Student: A glutamate sits among lysines and arginines on a helix of our target, 4a-hydroxytetrahydrobiopterin dehydratase from Bacteroidota. The binder is an antibody Fv.

The target sequence is: MWKESNNALYRKFEFKDFSEAFAFMTRVAMEAEKMNHHPRWTNVYNTVEVWLNTHDAGDTVTEKDHKLSARIDRLVKSE

The starting design is: VH: QVQLVQSGAEVKKPGASVKVSCKAFGYTSTDYSVHWVRQAPGQGLEWVGWILILDGYTNYAQKFQGRVTMTRDTSISTAYMELSRLRSDDTAVYYCARDTEYDVDLDIWGQGTMVTVSS VL: DIQMTQSPSSVSASVGDRVTIACRASESVNKFLNWYQQRPGKAPQLLIYAASSLQSGVPSRFSGSGSGTDFTLTINSLQPEDFATYYCQQHRGTTLTFGGGTKLEIK

In silico complex, binder last:
Amino acid sequence: MWKESNNALYRKFEFKDFSEAFAFMTRVAMEAEKMNHHPRWTNVYNTVEVWLNTHDAGDTVTEKDHKLSARIDRLVKSE
Amino acid sequence: QVQLVQSGAEVKKPGASVKVSCKAFGYTSTDYSVHWVRQAPGQGLEWVGWILILDGYTNYAQKFQGRVTMTRDTSISTAYMELSRLRSDDTAVYYCARDTEYDVDLDIWGQGTMVTVSS
Amino acid sequence: DIQMTQSPSSVSASVGDRVTIACRASESVNKFLNWYQQRPGKAPQLLIYAASSLQSGVPSRFSGSGSGTDFTLTINSLQPEDFATYYCQQHRGTTLTFGGGTKLEIK
């Protein structure tokens, strides 16, 4: 579940191993590039943390952040 | 090639509810938001809210919070707006409009649905 | 909500004229600003997005400019089909706000 805090949508993802985490990140990167809207994120082994907000809107949550979060969720559910 | 077709005109009494439908033709994806925008006779455009088709997430203008509900049925490519506790100043043409896959630009509009609220 | 103020509310002009329409936001909307054209009895149509980008199929006589709080729509060499009402609209954040509209009438 995405949580809104500190002017961002946040979600943590955990995978079986690093390969699965990296495949997920690659798919997220493709979606982000299509939208020209990119997350702040970190990866440690099987764990990916994602923050979504819109810098040009004053570092706040916009409709684009909700669009991207929904597309990211689709990537996990398709597995 | 994308087209939005709305349900027909409605006449309601104060206190009633109305539900307007917006069916999409030519869609290949669920990556859009549907916005609802109304226009009272002789007046300007007023945004009511949006629904994200992919997951059903909604956001409403403050003025309509508590009186509007937006839903969708992806199996029939249809979005809905229901407005409750109608009053005479809700009389307007209600448009549905789709934004683009990548930004909030309302590029495809339905034909509008006239909702008349009179006693 | 971010308030959008359009001026003038109406303007009379002749075919061939140049017309400018102003839109002011109550706070910065950066370039999150669109312009729409609405002909009588029709749904609005997207004209300009991102303050200055023309939507596909829009004639080059239309142009938009501005950033932050002050925006302008310019129509060069008016054509008969341009007599309509024009709306600006901001989308900075999760809510949208339209300006009050500018009605462009034939002189």
């Amino acid at each position: 579940m995405w949580k809104e805090s500190n002017n961002a949508l946040y979600r943590k993802f955990e995978f079986k191993d690093f390969s699965e985490a990296f495949a997920f990140m690659t798919r997220v990167a493709m979606e982000a590039e299509k939208m020209n809207h990119h997350p702040r994120w970190t990866n440690v082994y099987n764990t990916v943390e994602v923050w979504l907000n819109t810098h040009d809107a004053g570092d706040t949550v916009t409709e684009k952040d909700h669009k991207l979060s929904a597309r990211i969720d689709r990537l996990v559910k398709s597995e | 090639q994308v087209q939005l077709v709305q349900s027909g005109a409605e006449v309601k009494k104060p206190g009633a509810s109305v539900k307007v439908s917006c069916k999409a033709f030519g869609y290949t994806s669920t990556d859009y938001s549907v916005h609802w925008v109304r226009q009272a006779p002789g007046q300007g455009l007023e945004w009511v809210g949006w629904i994200l088709i992919l997951d059903g997430y909604t956001n409403y203008a403050q003025k309509f919070q508590g009186r509007v509900t937006m839903t969708r049925d992806t199996s029939i490519s249809t979005a809905y707006m229901e407005l409750s506790r109608l009053r005479s100043d809700d009389t307007a043409v209600y448009y549905c409009a789709r934004d683009t896959e990548y930004d909030v630009d309302l590029d495809i509009w339905g034909q509008g649905t006239m909702v008349t609220v009179s006693s | 909500d971010i308030q959008m103020t359009q001026s003038p509310s109406s303007v009379s002009a002749s075919v061939g004229d140049r017309v400018t329409i102003a839109c002011r936001a109550s706070e910065s909307v950066n370039k999150f600003l669109n312009w729409y054209q609405q002909r009588p009895g029709k749904a609005p149509q997207l004209l300009i997005y991102a303050a200055s980008s023309l939507q596909s199929g829009v004639p080059s006589r239309f142009s938009g400019s501005g950033s932050g709080t002050d925006f302008t729509l310019t129509i060069n060499s008016l054509q008969p089909e341009d007599f309509a009402t024009y709306y600006c609209q901001q989308h900075r954040g999760t809510t949208l706000t339209f300006g009050g509209g500018t009605k462009l009438e034939i002189k």

How should I read the trials?

Tutor: Every structure and outcome here is computed rather than measured, so real binding may differ. Numbering runs sequentially along each chain. Binder residues carry VH or VL, and untagged ones, like that glutamate, E63, are the target's.

Student: Trial 1 changes VH D to N at position 55, Y to F at 102 and D to R at 107. VH D55 rests on A70, VH Y102 on K34 and M35, and VH D107 has no steady contact. True or false: predicted binding weakens.

Tutor: False, it strengthens, and this becomes the current lead. VH N55 keeps A70, VH F102 keeps only K34, and VH R107 still has no steady partner. The contacts don't explain the gain, and no single mutation can take the credit.

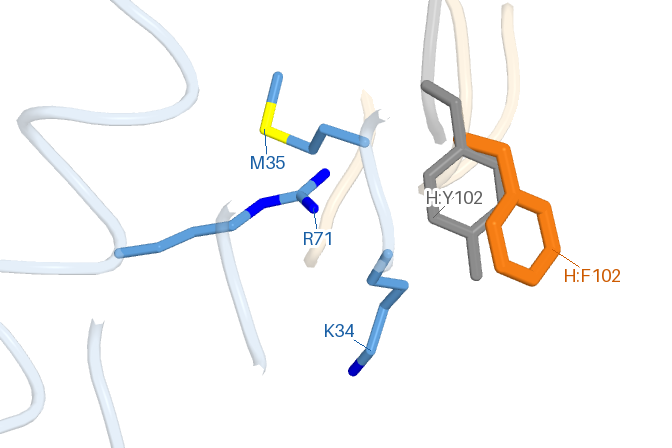
VH Y to F at position 102 near K34, M35 and R71, with the old side chain gray, the new one orange and target residues blue. Throughout, dashed lines are the polar contacts of just the one model drawn; the description keeps to bonds found in a majority of the models.

Student: Trial 2 changes VL R to V at position 92 and T to Y at 94. VL R92 touches A57 and hydrogen-bonds to its backbone, while VL T94 lies against V61 and T62. Tell me what this does to affinity.

Tutor: It lowers predicted affinity. VL V92 still touches A57, but its side chain cannot donate a hydrogen bond. VL Y94 keeps V61 and trades T62 for H66. Either the lost bond or the bulkier ring could be responsible.

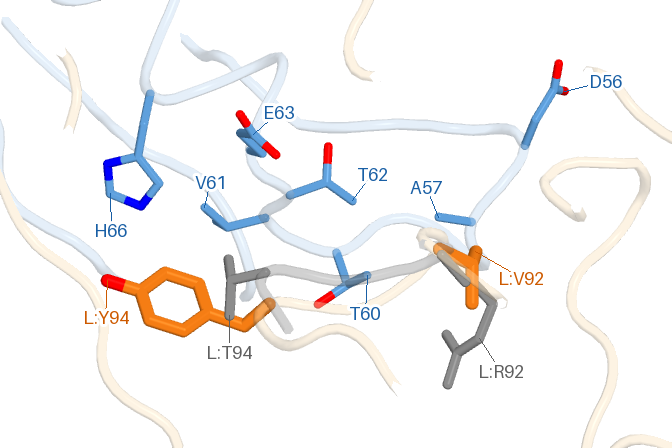
VL T to Y at position 94 and R to V at 92, near D56, A57, V61, T62 and H66.

Student: Trial 3 changes VH D to Y at position 31 and D to Q at 103. VH D31 contacts R71 and forms a salt bridge with R74, and the VH D103 backbone hydrogen-bonds to K67. Should I expect a boost?

Tutor: No, expect a large decline. VH Y31 leans on R71 without the salt bridge, VH Q103 only grazes K64 and K67, and VH E101 loses its backbone bond to R71. Removing acids probably suits this positively charged helix poorly.

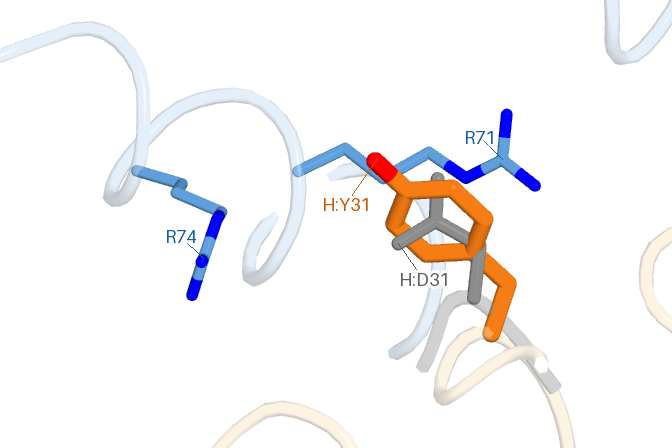
VH D to Y at position 31, beside R71 and R74.

Student: Trial 4 changes VH S to F at position 33, L to D at 54 and Y to V at 57. VH S33 hydrogen-bonds to E63, VH L54 lies across A70, R71 and R74, and VH Y57 rests on H66. True or false: binding weakens.

Tutor: True, it is predicted to weaken. VH F33 presses against E63 and K67, VH D54 keeps A70 and pairs with R74 but leaves R71, and VH V57 hardly reaches H66. The new salt bridge apparently cannot repay the lost packing.

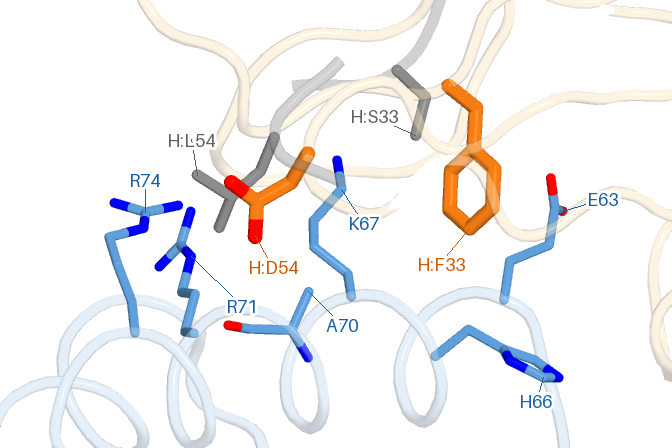
VH L to D at position 54 and S to F at 33, near E63, K67, A70, R71 and R74.

Student: Trial 5 takes only VH L to D at position 54 and Y to V at 57, replacing the same contacts with A70, R71, R74 and H66. What does that do to affinity?

Tutor: Modelled affinity falls sharply. Again VH D54 pairs with R74 and VH V57 scarcely meets H66. Since the previous trial fares less badly, VH F33 seems to cushion the loss in this background, perhaps by supplying packing of its own.

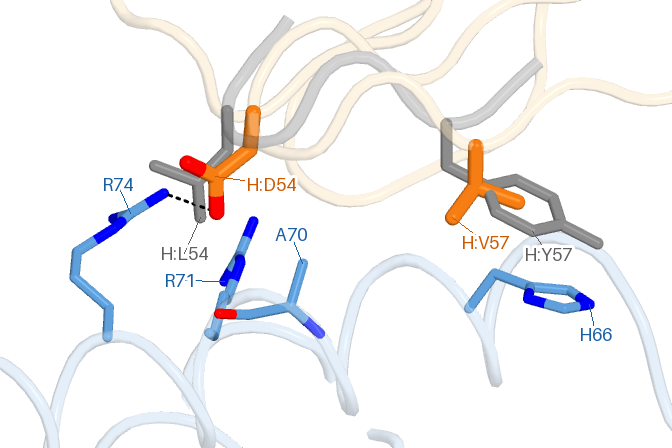
VH L to D at position 54 and Y to V at 57, with H66, A70, R71 and R74.

Student: Trial 6 changes VH D to H at position 99, F to Y at 102 and V to K at 104. VH D99 forms a salt bridge with K67, close to the like-charged E63. VH F102 touches K34, and VH V104 touches E63. Should I expect tighter binding?

Tutor: No, expect a steep decline. The prediction settles on no reliable arrangement, so there are no new contacts to read. The starting design accommodates VH Y102, so I suspect the loss of K67's acidic partner or the added lysine near a basic helix.

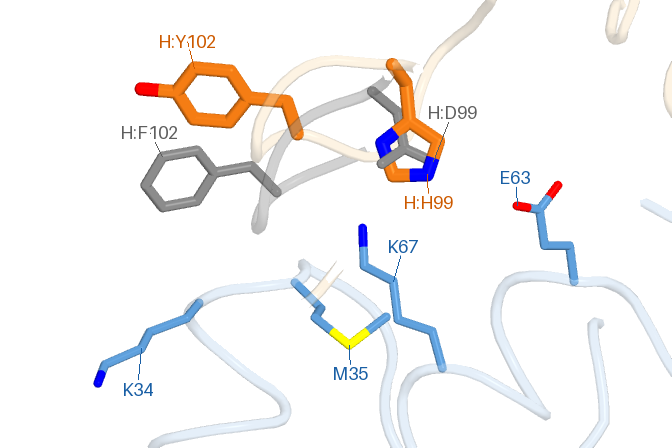
VH F to Y at position 102 and D to H at 99, with K34, M35, E63 and K67.

Student: Trial 7 changes VH F to E at position 102 and D to R at 103. The old ring touches K34, and the aspartate's backbone bonds to K67. True or false: this makes a weaker binder.

Tutor: True, as modelled. VH E102 makes a backbone hydrogen bond to K64 but leaves K34, and VH R103 only brushes K67. Lost ring packing may matter, as may placing arginine near lysines.

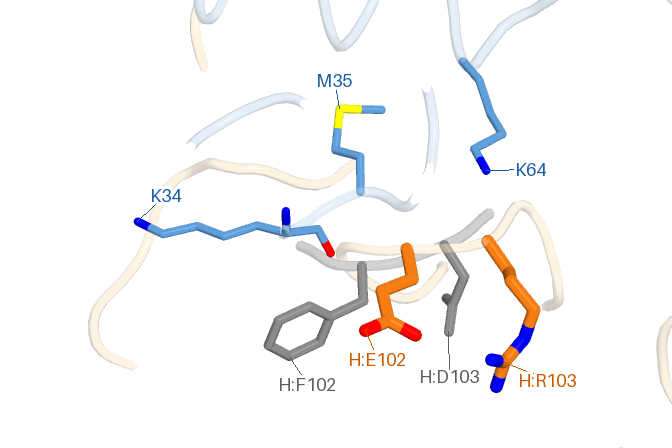
VH F to E at position 102 and D to R at 103, near K34, M35 and K64.

Student: Trial 8 changes VH E to D at position 101, VH D to Y at 103 and VL L to Q at 96. VH E101 touches K34 and bonds through its backbone to R71, as VH D103 does to K67. VL L96 has no steady contact. Tell me the effect on affinity.

Tutor: Computed affinity drops. VH D101 keeps the R71 bond but loses K34, VH Y103 merely skims K67, and VL Q96 hardly meets E63. Glutamine, arginine and tyrosine at VH 103 all accompany loss of the K67 bond, suggesting aspartate helps position this loop, though none is tested alone.

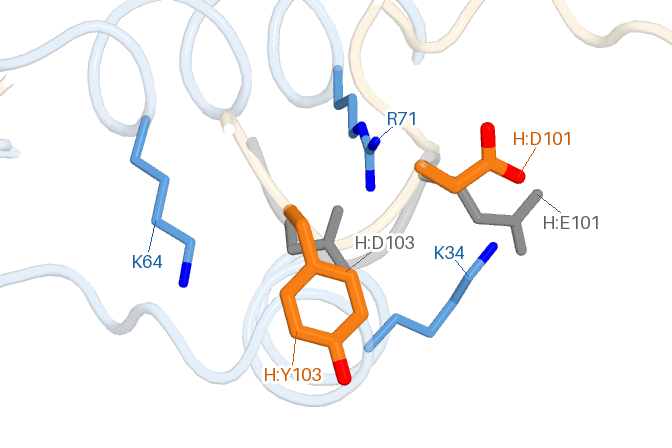
VH E to D at position 101 and D to Y at 103, near K34, K64 and R71.

Student: Trial 9 changes VH L to E at position 54 and N to T at 55. Both old residues touch A70, and the leucine also covers R71 and R74. Is a boost likely?

Tutor: No, expect a decline. VH T55 keeps A70, but VH E54 only grazes R74. Arginine has a hydrocarbon stem beneath its charged tip, and leucine probably fits those stems and the neighbouring alanine better than an acid does.

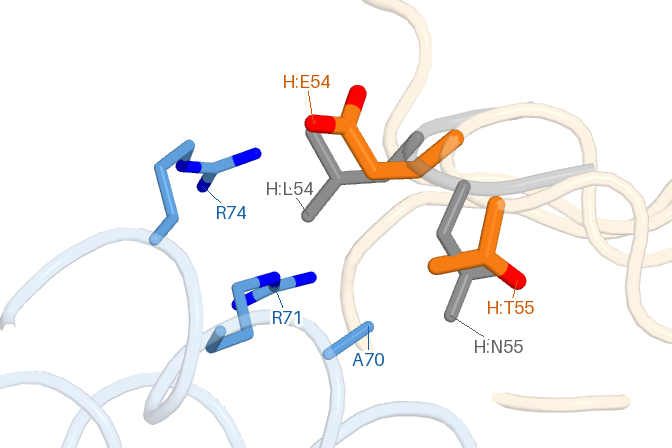
VH L to E at position 54 and N to T at 55, beside A70, R71 and R74.

Student: Trial 10 changes VH D to T at position 99, VL G to F at 93 and VL T to I at 94. VH D99 pairs with K67, VL G93 bonds backbone to backbone with E63, and VL T94 touches V61 and T62. True or false: binding gets weaker.

Tutor: True, in the prediction. VH T99 offers K67 a hydrogen bond instead of a salt bridge, VL F93 has no stable contact, and VL I94 just brushes V61 and H66. Glycine may allow a backbone shape that phenylalanine resists, but any of these losses could contribute.

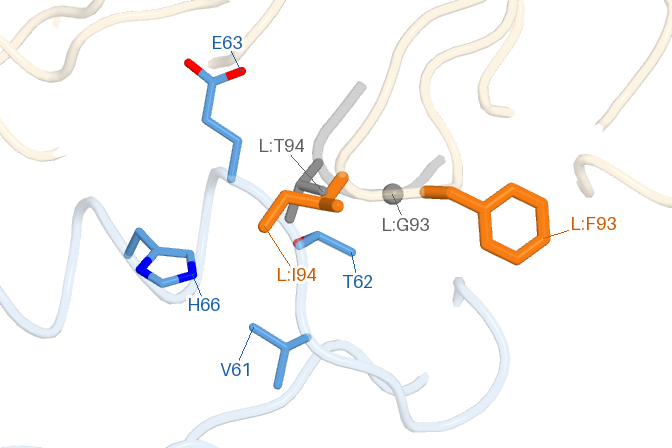
VL T to I at position 94 and G to F at 93, near V61, T62, E63 and H66.

Student: Trial 11 changes VH S to Y at position 33, N to F at 55 and E to M at 101. The serine bonds to E63, the asparagine touches A70, and the glutamate contacts K34 and R71. What happens to affinity?

Tutor: It is predicted to fall greatly, and the binder's placement is too uncertain for contacts to explain why. Crowding is possible, but phenylalanine at VH 33 seems helpful in trial 4, so I can't simply blame a ring there.

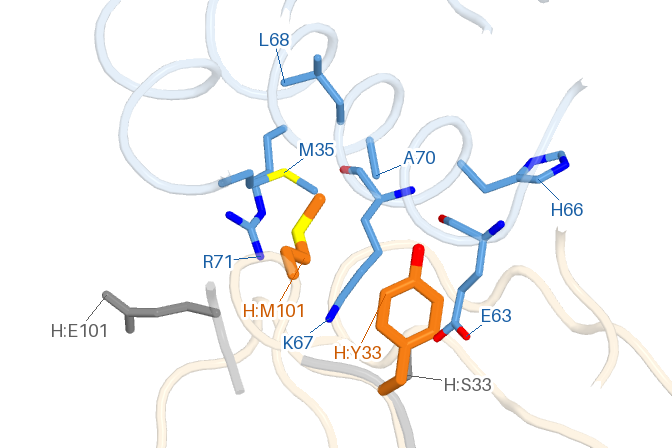
VH S to Y at position 33 and E to M at 101, overlaid on the current lead's pose near M35, E63, K67 and R71.

Student: Trial 12 changes VH L to N at position 54, VH V to D at 104 and VL G to R at 93. The leucine covers A70, R71 and R74, the valine touches E63, and the glycine bonds to E63's backbone. Should I expect a boost?

Tutor: No, expect a large decline, with no dependable model of the complex. Aspartate might repel E63, although lysine at VH 104 also appears in a losing design, so either charge may be unwelcome there. Losing the leucine or glycine could matter too.

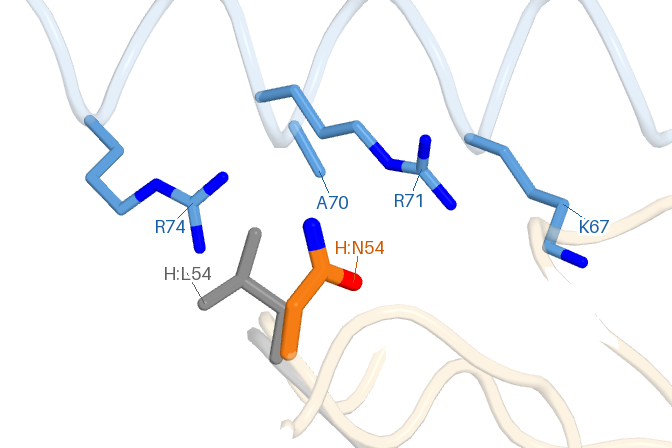
VH L to N at position 54, overlaid on the current lead's pose beside K67, A70, R71 and R74.

Student: Trial 13 changes VH Y to V at position 57, VH T to E at 100 and VL F to Y at 32. VH Y57 rests on H66, the VH T100 backbone bonds to K67, and VL F32 touches D56 and A57. True or false: the binder weakens.

Tutor: True, weaker binding is expected. VH E100 and VL Y32 preserve the old contacts, while VH V57 again nearly loses H66. That points toward the missing ring, though this mutation is never isolated.

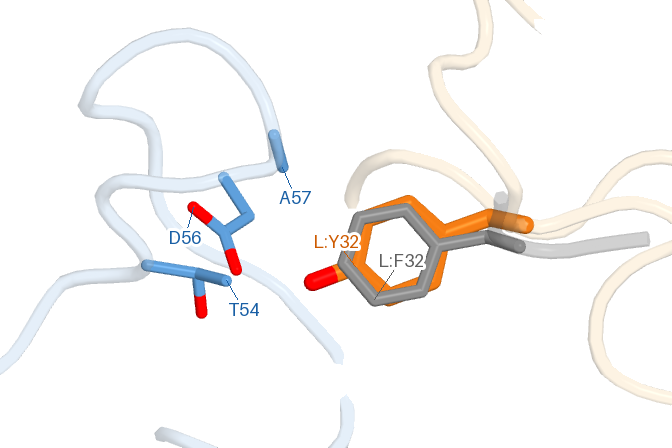
VL F to Y at position 32, beside T54, D56 and A57.

Student: Trial 14 changes VH E to P at position 101 and VL L to R at 96. The glutamate touches K34 and bonds through its backbone to R71, while the leucine has no steady partner. Tell me what this does to affinity.

Tutor: It raises predicted affinity greatly, and this becomes the current lead. VL R96 forms a salt bridge with E63, which gives up its hydrogen bonds to VH S33 and VH H35. VH P101 keeps the R71 bond, and VH V104 gains K64. A charged partner probably suits E63 better, and proline may stiffen its loop, but their contributions can't be separated.

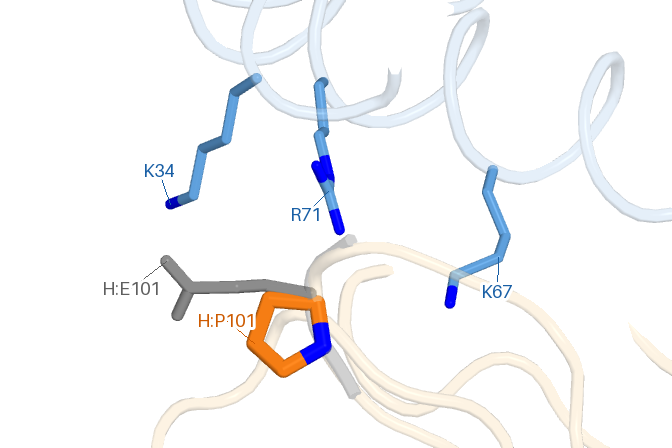
VH E to P at position 101, near K34, K67 and R71.

Student: Trial 15 changes VH P to W at position 101 and VL T to L at 94. The proline's backbone bonds to R71, and the threonine touches V61 and T62. Should I expect stronger binding?

Tutor: No, expect a steep drop. VH W101 keeps the bond and spreads over K34, M35 and R71, and VL L94 retains both neighbours. However, VH D31 loses R71 and VH F102 loses K34. Tryptophan may be gaining its contacts by displacing more useful ones.

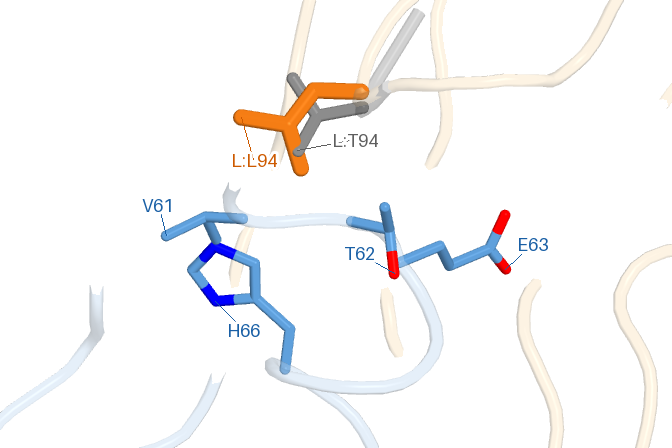
VL T to L at position 94, near V61, T62, E63 and H66.

Student: Which design comes out best overall?

Tutor: The one from trial 14, with a confidently modelled interface and far better predicted binding than the start. It carries VH N55, VH F102 and VH R107 from trial 1, plus VH P101 and VL R96.

Its sequence is: VH: QVQLVQSGAEVKKPGASVKVSCKAFGYTSTDYSVHWVRQAPGQGLEWVGWILILNGYTNYAQKFQGRVTMTRDTSISTAYMELSRLRSDDTAVYYCARDTPFDVDLRIWGQGTMVTVSS VL: DIQMTQSPSSVSASVGDRVTIACRASESVNKFLNWYQQRPGKAPQLLIYAASSLQSGVPSRFSGSGSGTDFTLTINSLQPEDFATYYCQQHRGTTRTFGGGTKLEIK

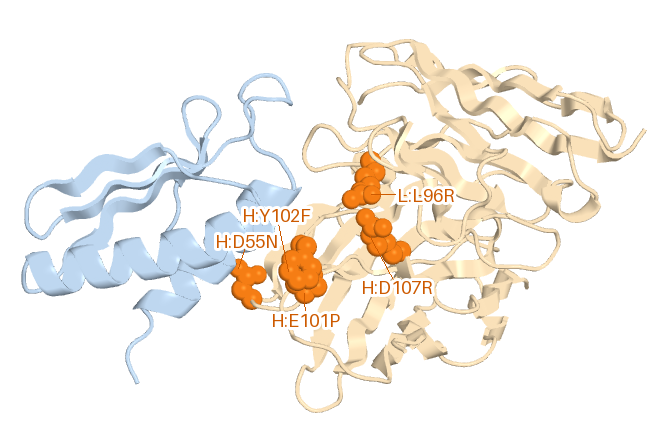
The final complex, with the target pale blue, the binder pale orange and side chains that differ from the start as orange spheres.

Student: So what does this target want from a binder?

Tutor: The predictions favor precisely placed charges: arginine at VL 96 for E63, and aspartates at VH 99 for K67 and VH 31 for R74. They favor keeping the backbone bonds from VH T100 and VH D103 to K67, VH P101 to R71, and VL G93 to E63. For packing, they favor leucine at VH 54, valine at VH 104, and rings at VH 50 and VH 57 against H66, VH 102 against K34, and VL 32 against D56 and A57.

Because the mutations come in groups, the warnings are inferences. Avoid polar replacements at VH 54, a short side chain at VH 57, charge at VH 104, and bulk at VH 101, VH 103 or VL 93. Even on this basic helix, the predictions favor keeping snug packing over trading it for another acid.